Q: What is the starting design, and how does it sit on its target?

A: It is an antibody Fv, with a heavy chain (HC) and a light chain (LC), against the enamine deaminase RidA from an unclassified Arthrobacter.

Target: MKRKLEAATVGPFSAGIISDGICYLSAQGGLDPMTGDVVPGGIRAETRQAMENIAAILASGGMTLDDVLTVTCYLTDISEWPAMNEEYASHFGADQILPARTAVAVAALPLNLRIEIAATARAPR

Starting design: VH: EVQLVESGGGLVQPGGSLRLSCAASGFSFSAFGMHWVRQAPGKGLEWVASINVYSGRTSYADSVKGRFTISADTSKNTAYLQMNSLRAEDTAVYYCARINPSGGVTGSGGAGFAYWGQGTLVTVSS VL: DIQMTQSPSSLSASVGDRVTITCRASQSVDNGVAWYQQKPGKAPKLLIYSASNLQSGVPSRFSGSRSGTDFTLTISSLQPEDFATYYCQQRYGYTRTFGQGTKVEIK

Computed backbone of the complex, before any changes:
């Protein structure tokens, strides 16, 4: 059964869809849910906010970052990968099984974002 | 459909306290900020307080700092405004609001309040 | 805090007229201005956000523009349903400030 998770989004799409025990998240950028603005502070701040947005959407469906199975990181500047990676890693505990991850550079992202992060997660039955 | 429903308004004496509620439905509550805006009778709009529901970060107008507290309970999909030390100038219709999905392109631009409740009246009078 | 000075406080116009309402910020707010319409007894309705972006479902006769710290709401051809009070609202950081309002009356 297909069901929708809602969050702050721009455009004609769902923030998350659950079907057959898997949650498919749309990519999240470093957008502040109180203002709708890209957070200041560059790649580290944008990565932190994107991960928090993923966690907040998952929480609305009874999930946590421990339920994440796959992650794709889209960067506009691949030279920022090390700083992104440090911030990304801080959202997981030392004993957690980490998600499968791909990180790639893209030509541009909406709203002049430096990063968007897409994820899938296991969903509760 | 996004719905916001305020409750808890009423008549209260100066110096008293009142707690307003904003019941939210139709969206992932923990993924948004919630906001309170008030309007005194015959007057304009005044922003009061905001909260990031997930993180708990808050912001307040100077006119209410130290007297009002915004909070949220994700298990009930409800935001609250605890109002203490009420004064006659706090008499207003209190709205809760949520931003539209972000359309801002810079850190100084931003979303507006696209969703509003019906409002709840608070009257502070002897 | 940033002050928003909205003008005029009221105006009268005929159906079909072009109407402009201005707000001046006391300092730069970039594009952080929204415009609202409010009818008596109703909650405000968002018209424009980020200075010039039209909110979904709002008629195209409404538009917003910016010149420095001056922001303008324009109704290109006033309709009978546009009789209302209009508010600008700025955001700087987490603080939001509304203009005093402009009452639009139909002649």

All structures and binding effects here are model predictions, not experimental findings. Numbering is sequential along each chain, and residues without an HC or LC label are the target's.

Both chains gather around the target loop from Asp32 to Asp37. HC His35, HC Asn52 and LC Tyr94 surround Met34, and LC Arg91 forms a salt bridge with Asp37. Nearby, HC Tyr54 and HC Arg57 meet the helix carrying Glu52. This design is the first reference, the running best against which swaps are compared.

Q: HC Ser28 hydrogen-bonds with Ser60 and the backbone of Glu6. What does swapping serine 28 to arginine do?

A: It is predicted to bind worse. Arginine reaches more residues, including Leu5, Ala7 and Ile57, but the backbone-to-backbone bond with Glu6 disappears. The extra bulk may shift the loop unfavorably.

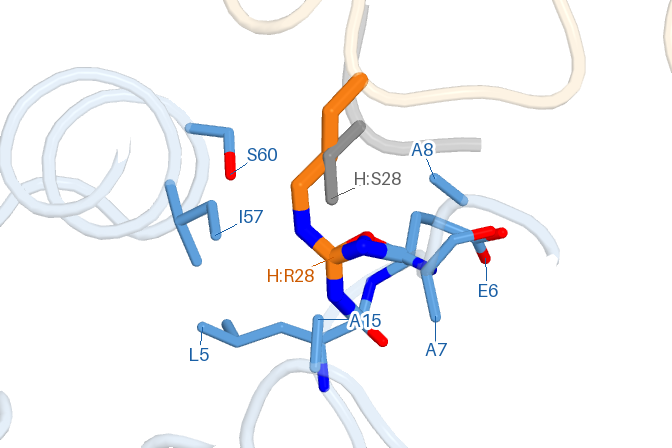
HC serine 28 to arginine near Leu5, Glu6 and Ser60, with the old side chain gray, the new one orange and target residues blue. Here and below, any dashes link polar atoms that lie close in one sampled model; the text follows the consensus of the predictions, so the two can differ.

Q: HC Gly33 bonds to the backbone of Pro33, and LC Arg96 to that of Met34. What about HC serine 28 to glutamate, HC glycine 33 to glutamine and LC arginine 96 to isoleucine together?

A: The predicted loss is large. No reliable pose emerges, so neither new contacts nor a single culprit can be identified.

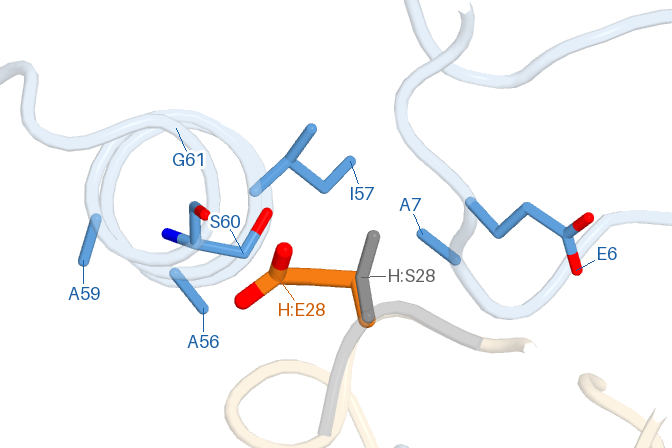
HC serine 28 to glutamate, overlaid on the earlier pose, near Glu6 and Ser60.

Q: HC Pro101 rests against Thr9. How does proline 101 to tyrosine fare?

A: Predicted affinity increases, and this becomes the reference. Tyrosine lies against Leu31, Pro33 and Gly36 and hydrogen-bonds to Asn53. Its ring probably covers nonpolar surface that proline cannot reach, while offering a polar tip.

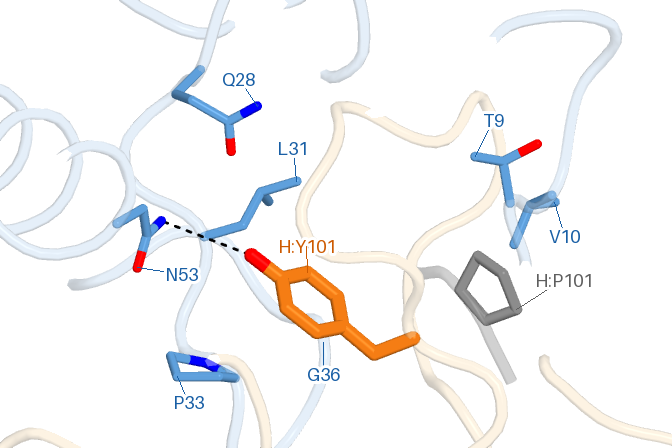
HC proline 101 to tyrosine among Leu31, Pro33, Gly36 and Asn53.

Q: HC Ser55 only grazes Glu52. And serine 55 to asparagine?

A: The calculation disfavors it. Asparagine grazes Glu52 just as serine does, so the contacts leave the loss unexplained.

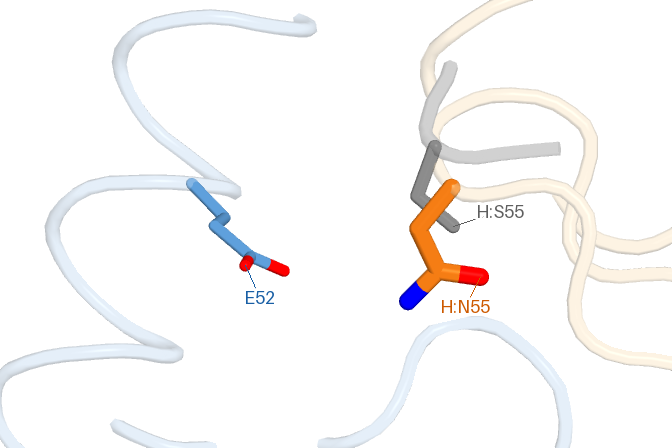
HC serine 55 to asparagine beside Glu52.

Q: HC Asn52 sits against Met34. What happens with asparagine 52 to aspartate?

A: It is predicted to be neutral and is not kept. Aspartate retains Met34 but brings negative charge close to Asp32 and Glu52. A new salt bridge between HC Arg57 and Asp32 may offset that repulsion.

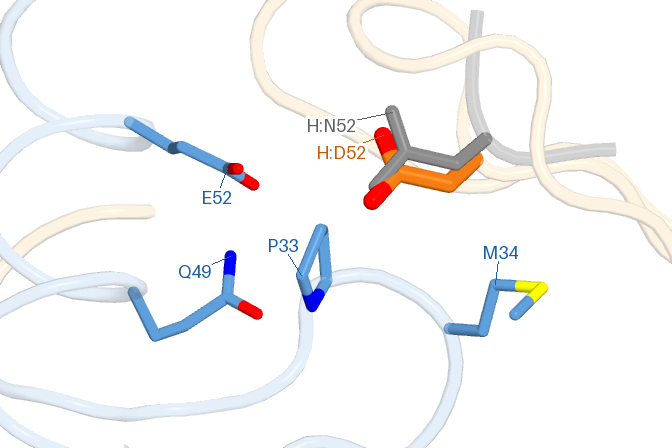
HC asparagine 52 to aspartate near Met34 and Glu52.

Q: HC Ser28 now just brushes Glu6 and Ser60, HC Ser108 skims Leu111, and LC Gly32 has no lasting contact. What about HC serine 28 to alanine, HC serine 108 to glycine and LC glycine 32 to lysine?

A: This is a predicted gain, and all three enter the reference. LC Lys32 forms a salt bridge with Asp37, HC Ala28 rests on Glu6, and HC Gly108 has no stable contact. HC Ala31 also settles against Ala56 and Ile57. A second positive charge beside Asp37 plausibly helps, though no swap is isolated.

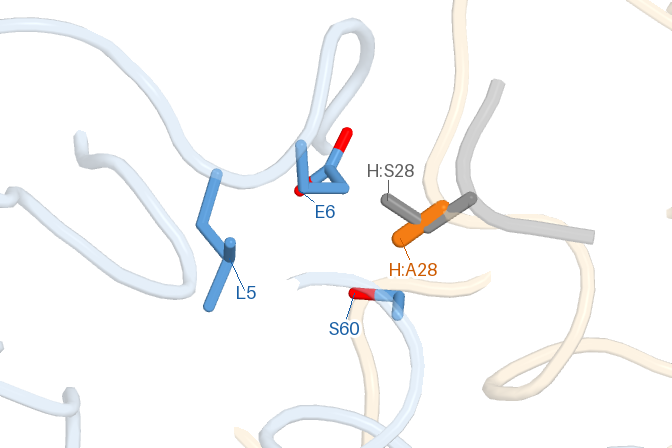
HC serine 28 to alanine near Leu5, Glu6 and Ser60.

Q: HC Ala111 lightly contacts Thr35 and Gly36. Does alanine 111 to glycine matter?

A: Predicted affinity is about unchanged, and the reference stays. Glycine still brushes Thr35, suggesting that the methyl group contributes little.

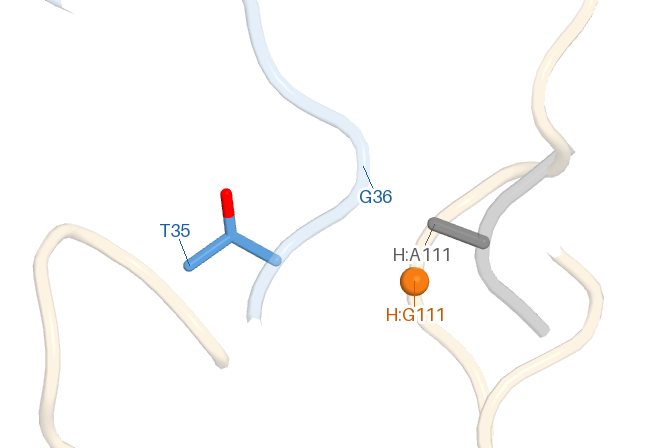
HC alanine 111 to glycine beside Thr35 and Gly36.

Q: HC Val105 skims Ala27, Gln28 and Leu31. What comes of valine 105 to threonine?

A: The calculation finds it neutral, so it is not adopted here. Threonine nestles against Gln28, Gly29 and Leu113 and hydrogen-bonds to Glu116. That bond may only repay the cost of taking a hydroxyl out of water.

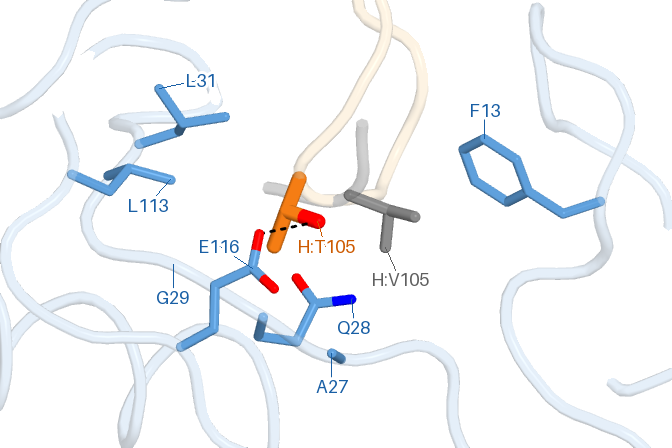
HC valine 105 to threonine near Gln28, Leu113 and Glu116.

Q: On the HC, Ser30 bonds to the backbone of Ala56 and Ser60, Phe32 touches Glu6, Tyr101 meets Leu31, Pro33 and Asn53, and the Gly103 backbone bonds to Gln28. What about serine 30 to arginine, phenylalanine 32 to glutamine, tyrosine 101 to lysine and glycine 103 to glutamine?

A: The set is predicted to be deleterious. HC Arg30 leans on Ala59 without serine's bonds, both glutamines make only glancing contacts, and HC Lys101 finds no steady partner. Losing the tyrosine ring is a likely contributor, but the four effects cannot be separated.

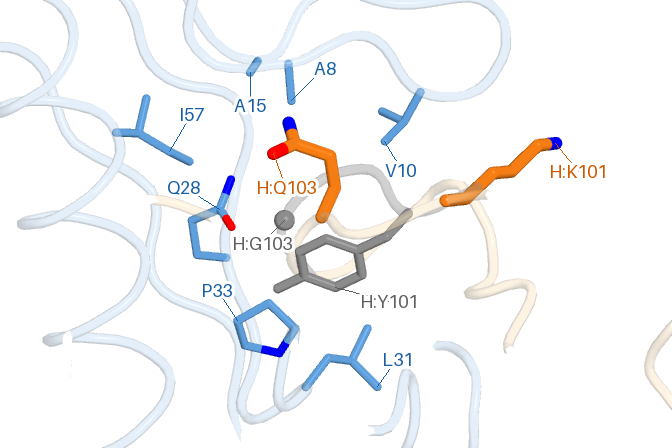
HC tyrosine 101 to lysine and glycine 103 to glutamine near Gln28, Leu31 and Pro33.

Q: HC Asn100 grazes Val10, HC Gly103 bonds to Gln28, and HC Val105 and HC Ala111 make their light contacts. What if asparagine 100 to aspartate, glycine 103 to leucine, valine 105 to threonine and alanine 111 to glycine are combined?

A: This design is predicted to bind better and becomes the reference. HC Leu103 fits against Ala15 and Ile57, and HC Thr105 against Ala27 and Glu116. HC Asp100 has no lasting contact, and HC Gly111 brushes Thr35. Since the last two swaps are each neutral alone, leucine's hydrophobic fit is an appealing explanation, though unproven.

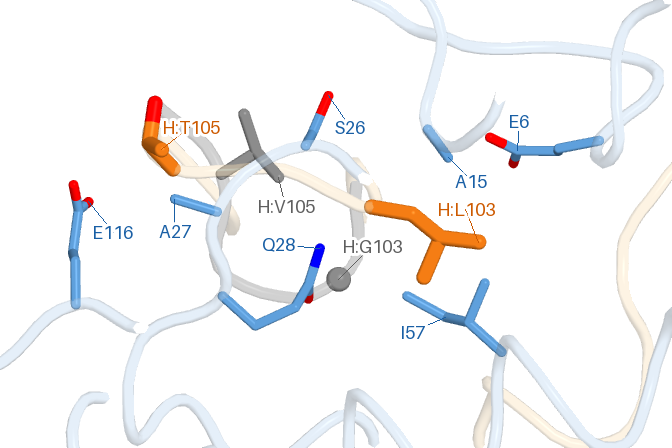
HC valine 105 to threonine and glycine 103 to leucine near Ala15, Ala27, Ile57 and Glu116.

Q: HC Ile99 lies on Thr35. HC Gly33 and HC Ile51 graze Met34, and HC Thr106 grazes Phe13, Leu31 and Leu111. What about glycine 33 to proline, isoleucine 51 to tyrosine, isoleucine 99 to methionine and threonine 106 to glycine?

A: Predicted affinity decreases sharply. HC Pro33 presses on the target's Pro33 and Met34, HC Met99 keeps Thr35, and the other two make slight contact. HC His35 loses Met34, and HC Tyr101 loses Gly36. Proline or the bulky tyrosine might distort the cradle around Met34, but the contacts do not settle it.

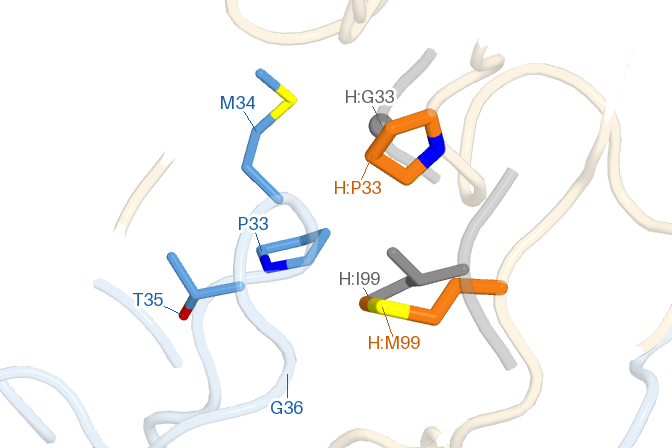
HC isoleucine 99 to methionine and glycine 33 to proline near Pro33, Met34 and Thr35.

Q: With HC Thr106 only skimming Phe13 and those leucines, what does threonine 106 to aspartate do?

A: There is no clear predicted change, so threonine stays. Aspartate touches Phe13 but gains no charged partner, which may explain why it adds nothing.

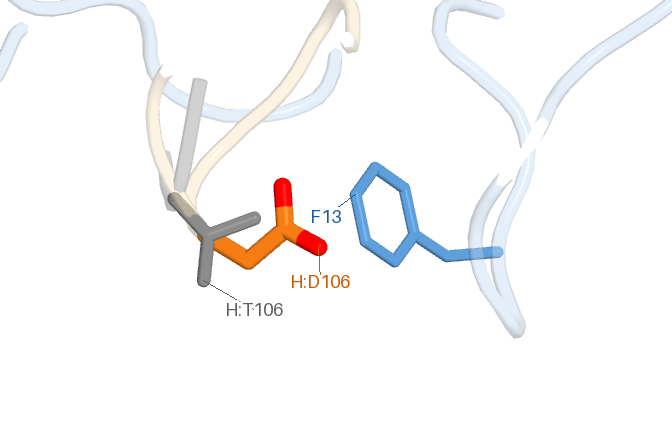
HC threonine 106 to aspartate beside Phe13.

Q: HC His35 touches Met34, HC Gly111 brushes Thr35, LC Arg91 holds Thr35 and Asp37, and LC Tyr94 bonds to Asp32 while covering Met34 and Thr35. What about HC histidine 35 to valine, HC glycine 111 to serine, LC arginine 91 to alanine and LC tyrosine 94 to tryptophan?

A: The calculation strongly disfavors this design and cannot place it with confidence. Several contacts with one target loop are altered at once, which probably undermines the main anchor.

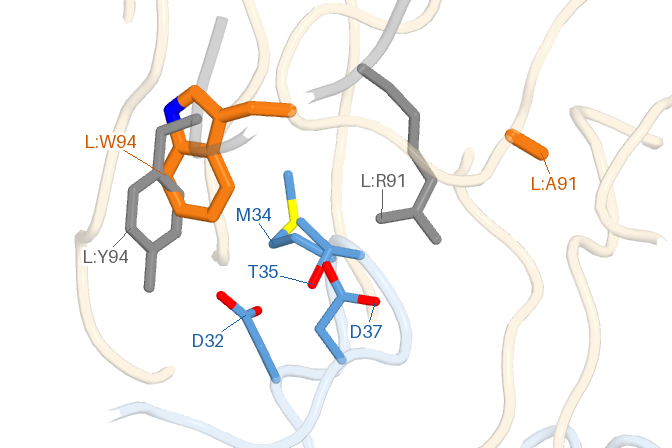
LC tyrosine 94 to tryptophan and arginine 91 to alanine near Asp32, Met34, Thr35 and Asp37.

Q: HC Ser30 bonds to the helix backbone, HC Thr106 and HC Gly108 skim Leu31, and LC Tyr94 meets Asp32, Met34 and Thr35. What about HC serine 30 to alanine, HC threonine 106 to serine, HC glycine 108 to threonine and LC tyrosine 94 to arginine?

A: Together they are predicted to be neutral, and none is kept. HC Ala30 loses the hydrogen bonds, HC Ser106 touches Phe13, and HC Thr108 has no stable contact. LC Arg94 trades the ring's packing for a salt bridge with Asp32, so gains and losses may cancel.

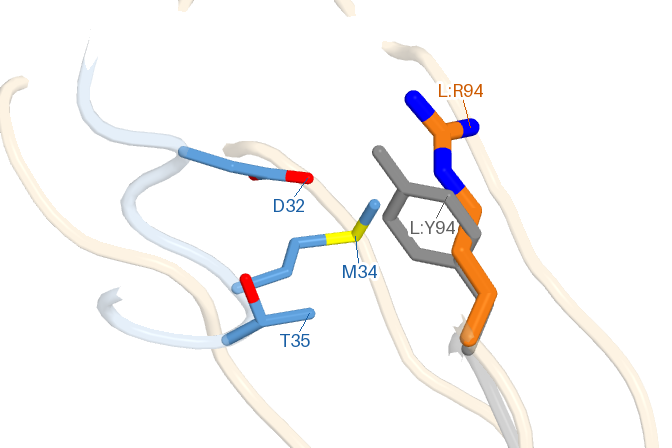
LC tyrosine 94 to arginine near Asp32, Met34 and Thr35.

Q: HC Gly108 brushes Leu31 and Gly36. What about returning glycine 108 to serine?

A: Predicted binding is about level, and glycine stays. Serine bonds to the backbone of Gly36, perhaps gaining little over bonding with water. This hints that the earlier three-swap gain owes little to this position.

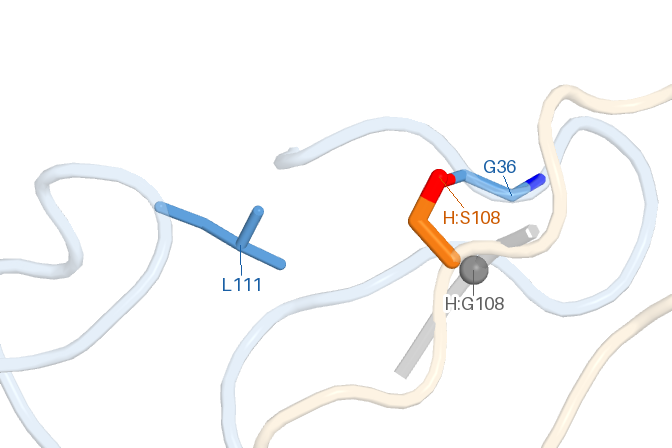
HC glycine 108 to serine near Gly36 and Leu111.

Q: HC Phe27 has no lasting contact, HC Asn52 rests on Met34, and LC Arg91 holds Thr35 and Asp37. What about HC phenylalanine 27 to lysine, HC asparagine 52 to arginine and LC arginine 91 to lysine?

A: The result is a large predicted loss. Yet HC Lys27 reaches Leu5 and Glu6, HC Arg52 adds a salt bridge with Glu52 and a bond to Asn53, and LC Lys91 keeps both partners. The contacts do not account for it, though the phenylalanine may be needed to support its own loop.

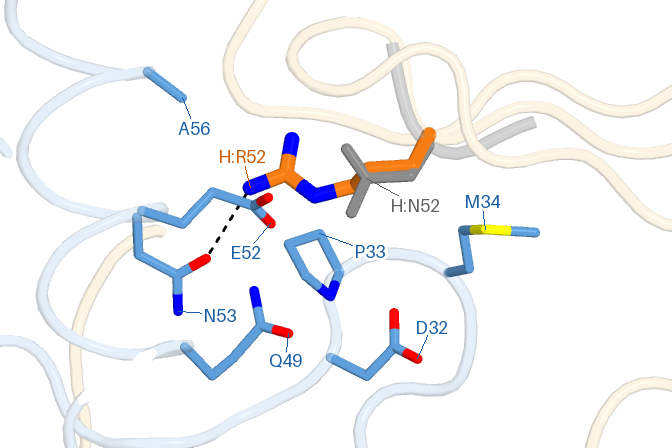
HC asparagine 52 to arginine near Met34, Glu52 and Asn53.

Q: HC Gly108 still just brushes Leu31 and Gly36. And glycine 108 to glutamate?

A: It is predicted to be neutral and is not adopted. Glutamate merely grazes Leu111, consistent with a tolerant position at the interface's edge.

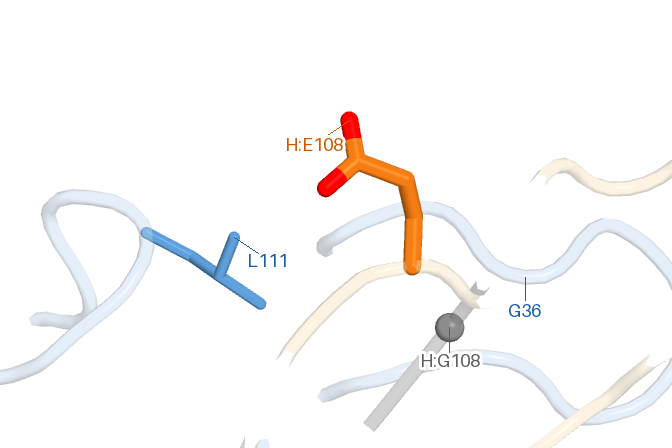
HC glycine 108 to glutamate near Gly36 and Leu111.

Q: Which design is best overall?

A: The one that introduces HC Leu103. It carries HC Ala28, Asp100, Tyr101, Leu103, Thr105, Gly108 and Gly111, plus LC Lys32. It is predicted to bind far better than the start, with a confidently modelled interface.

Final design: VH: EVQLVESGGGLVQPGGSLRLSCAASGFAFSAFGMHWVRQAPGKGLEWVASINVYSGRTSYADSVKGRFTISADTSKNTAYLQMNSLRAEDTAVYYCARIDYSLGTTGGGGGGFAYWGQGTLVTVSS VL: DIQMTQSPSSLSASVGDRVTITCRASQSVDNKVAWYQQKPGKAPKLLIYSASNLQSGVPSRFSGSRSGTDFTLTISSLQPEDFATYYCQQRYGYTRTFGQGTKVEIK

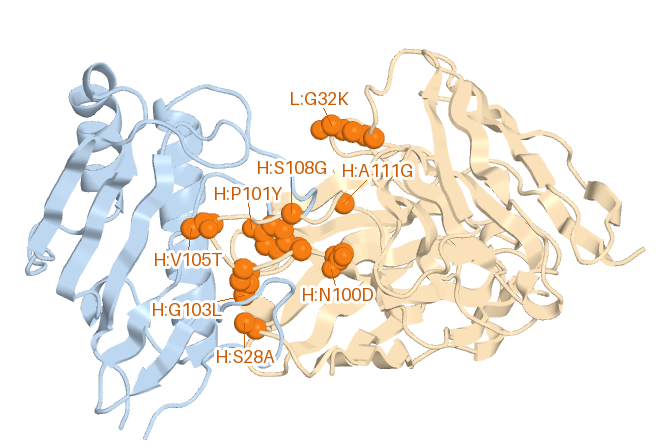
The final complex, with the target pale blue, the binder pale orange and side chains differing from the start as orange spheres.

Q: What does this target want from a binder?

A: The predictions favor a close hold on the loop from Asp32 to Asp37: HC His35, HC Asn52 and LC Tyr94 around Met34, HC Ile99 on Thr35, and positive LC Arg91 and LC Lys32 at Asp37. Along the helix, the best design uses small side chains at HC 30 and 31, an aromatic at HC 54 and arginine at HC 57 facing Glu52.

The clearest single predicted gain is tyrosine at HC 101, covering Leu31 and Pro33. Hydrophobic leucine at HC 103 and small alanine at HC 28 belong to favored combinations, while HC 105, 106, 108 and 111 tolerate the substitutions tried alone.

The predictions argue against arginine at HC 28, asparagine at HC 55, and reworking several residues around Met34 and Asp37 at once. Extra hydrogen bonds or salt bridges do not by themselves secure a predicted gain.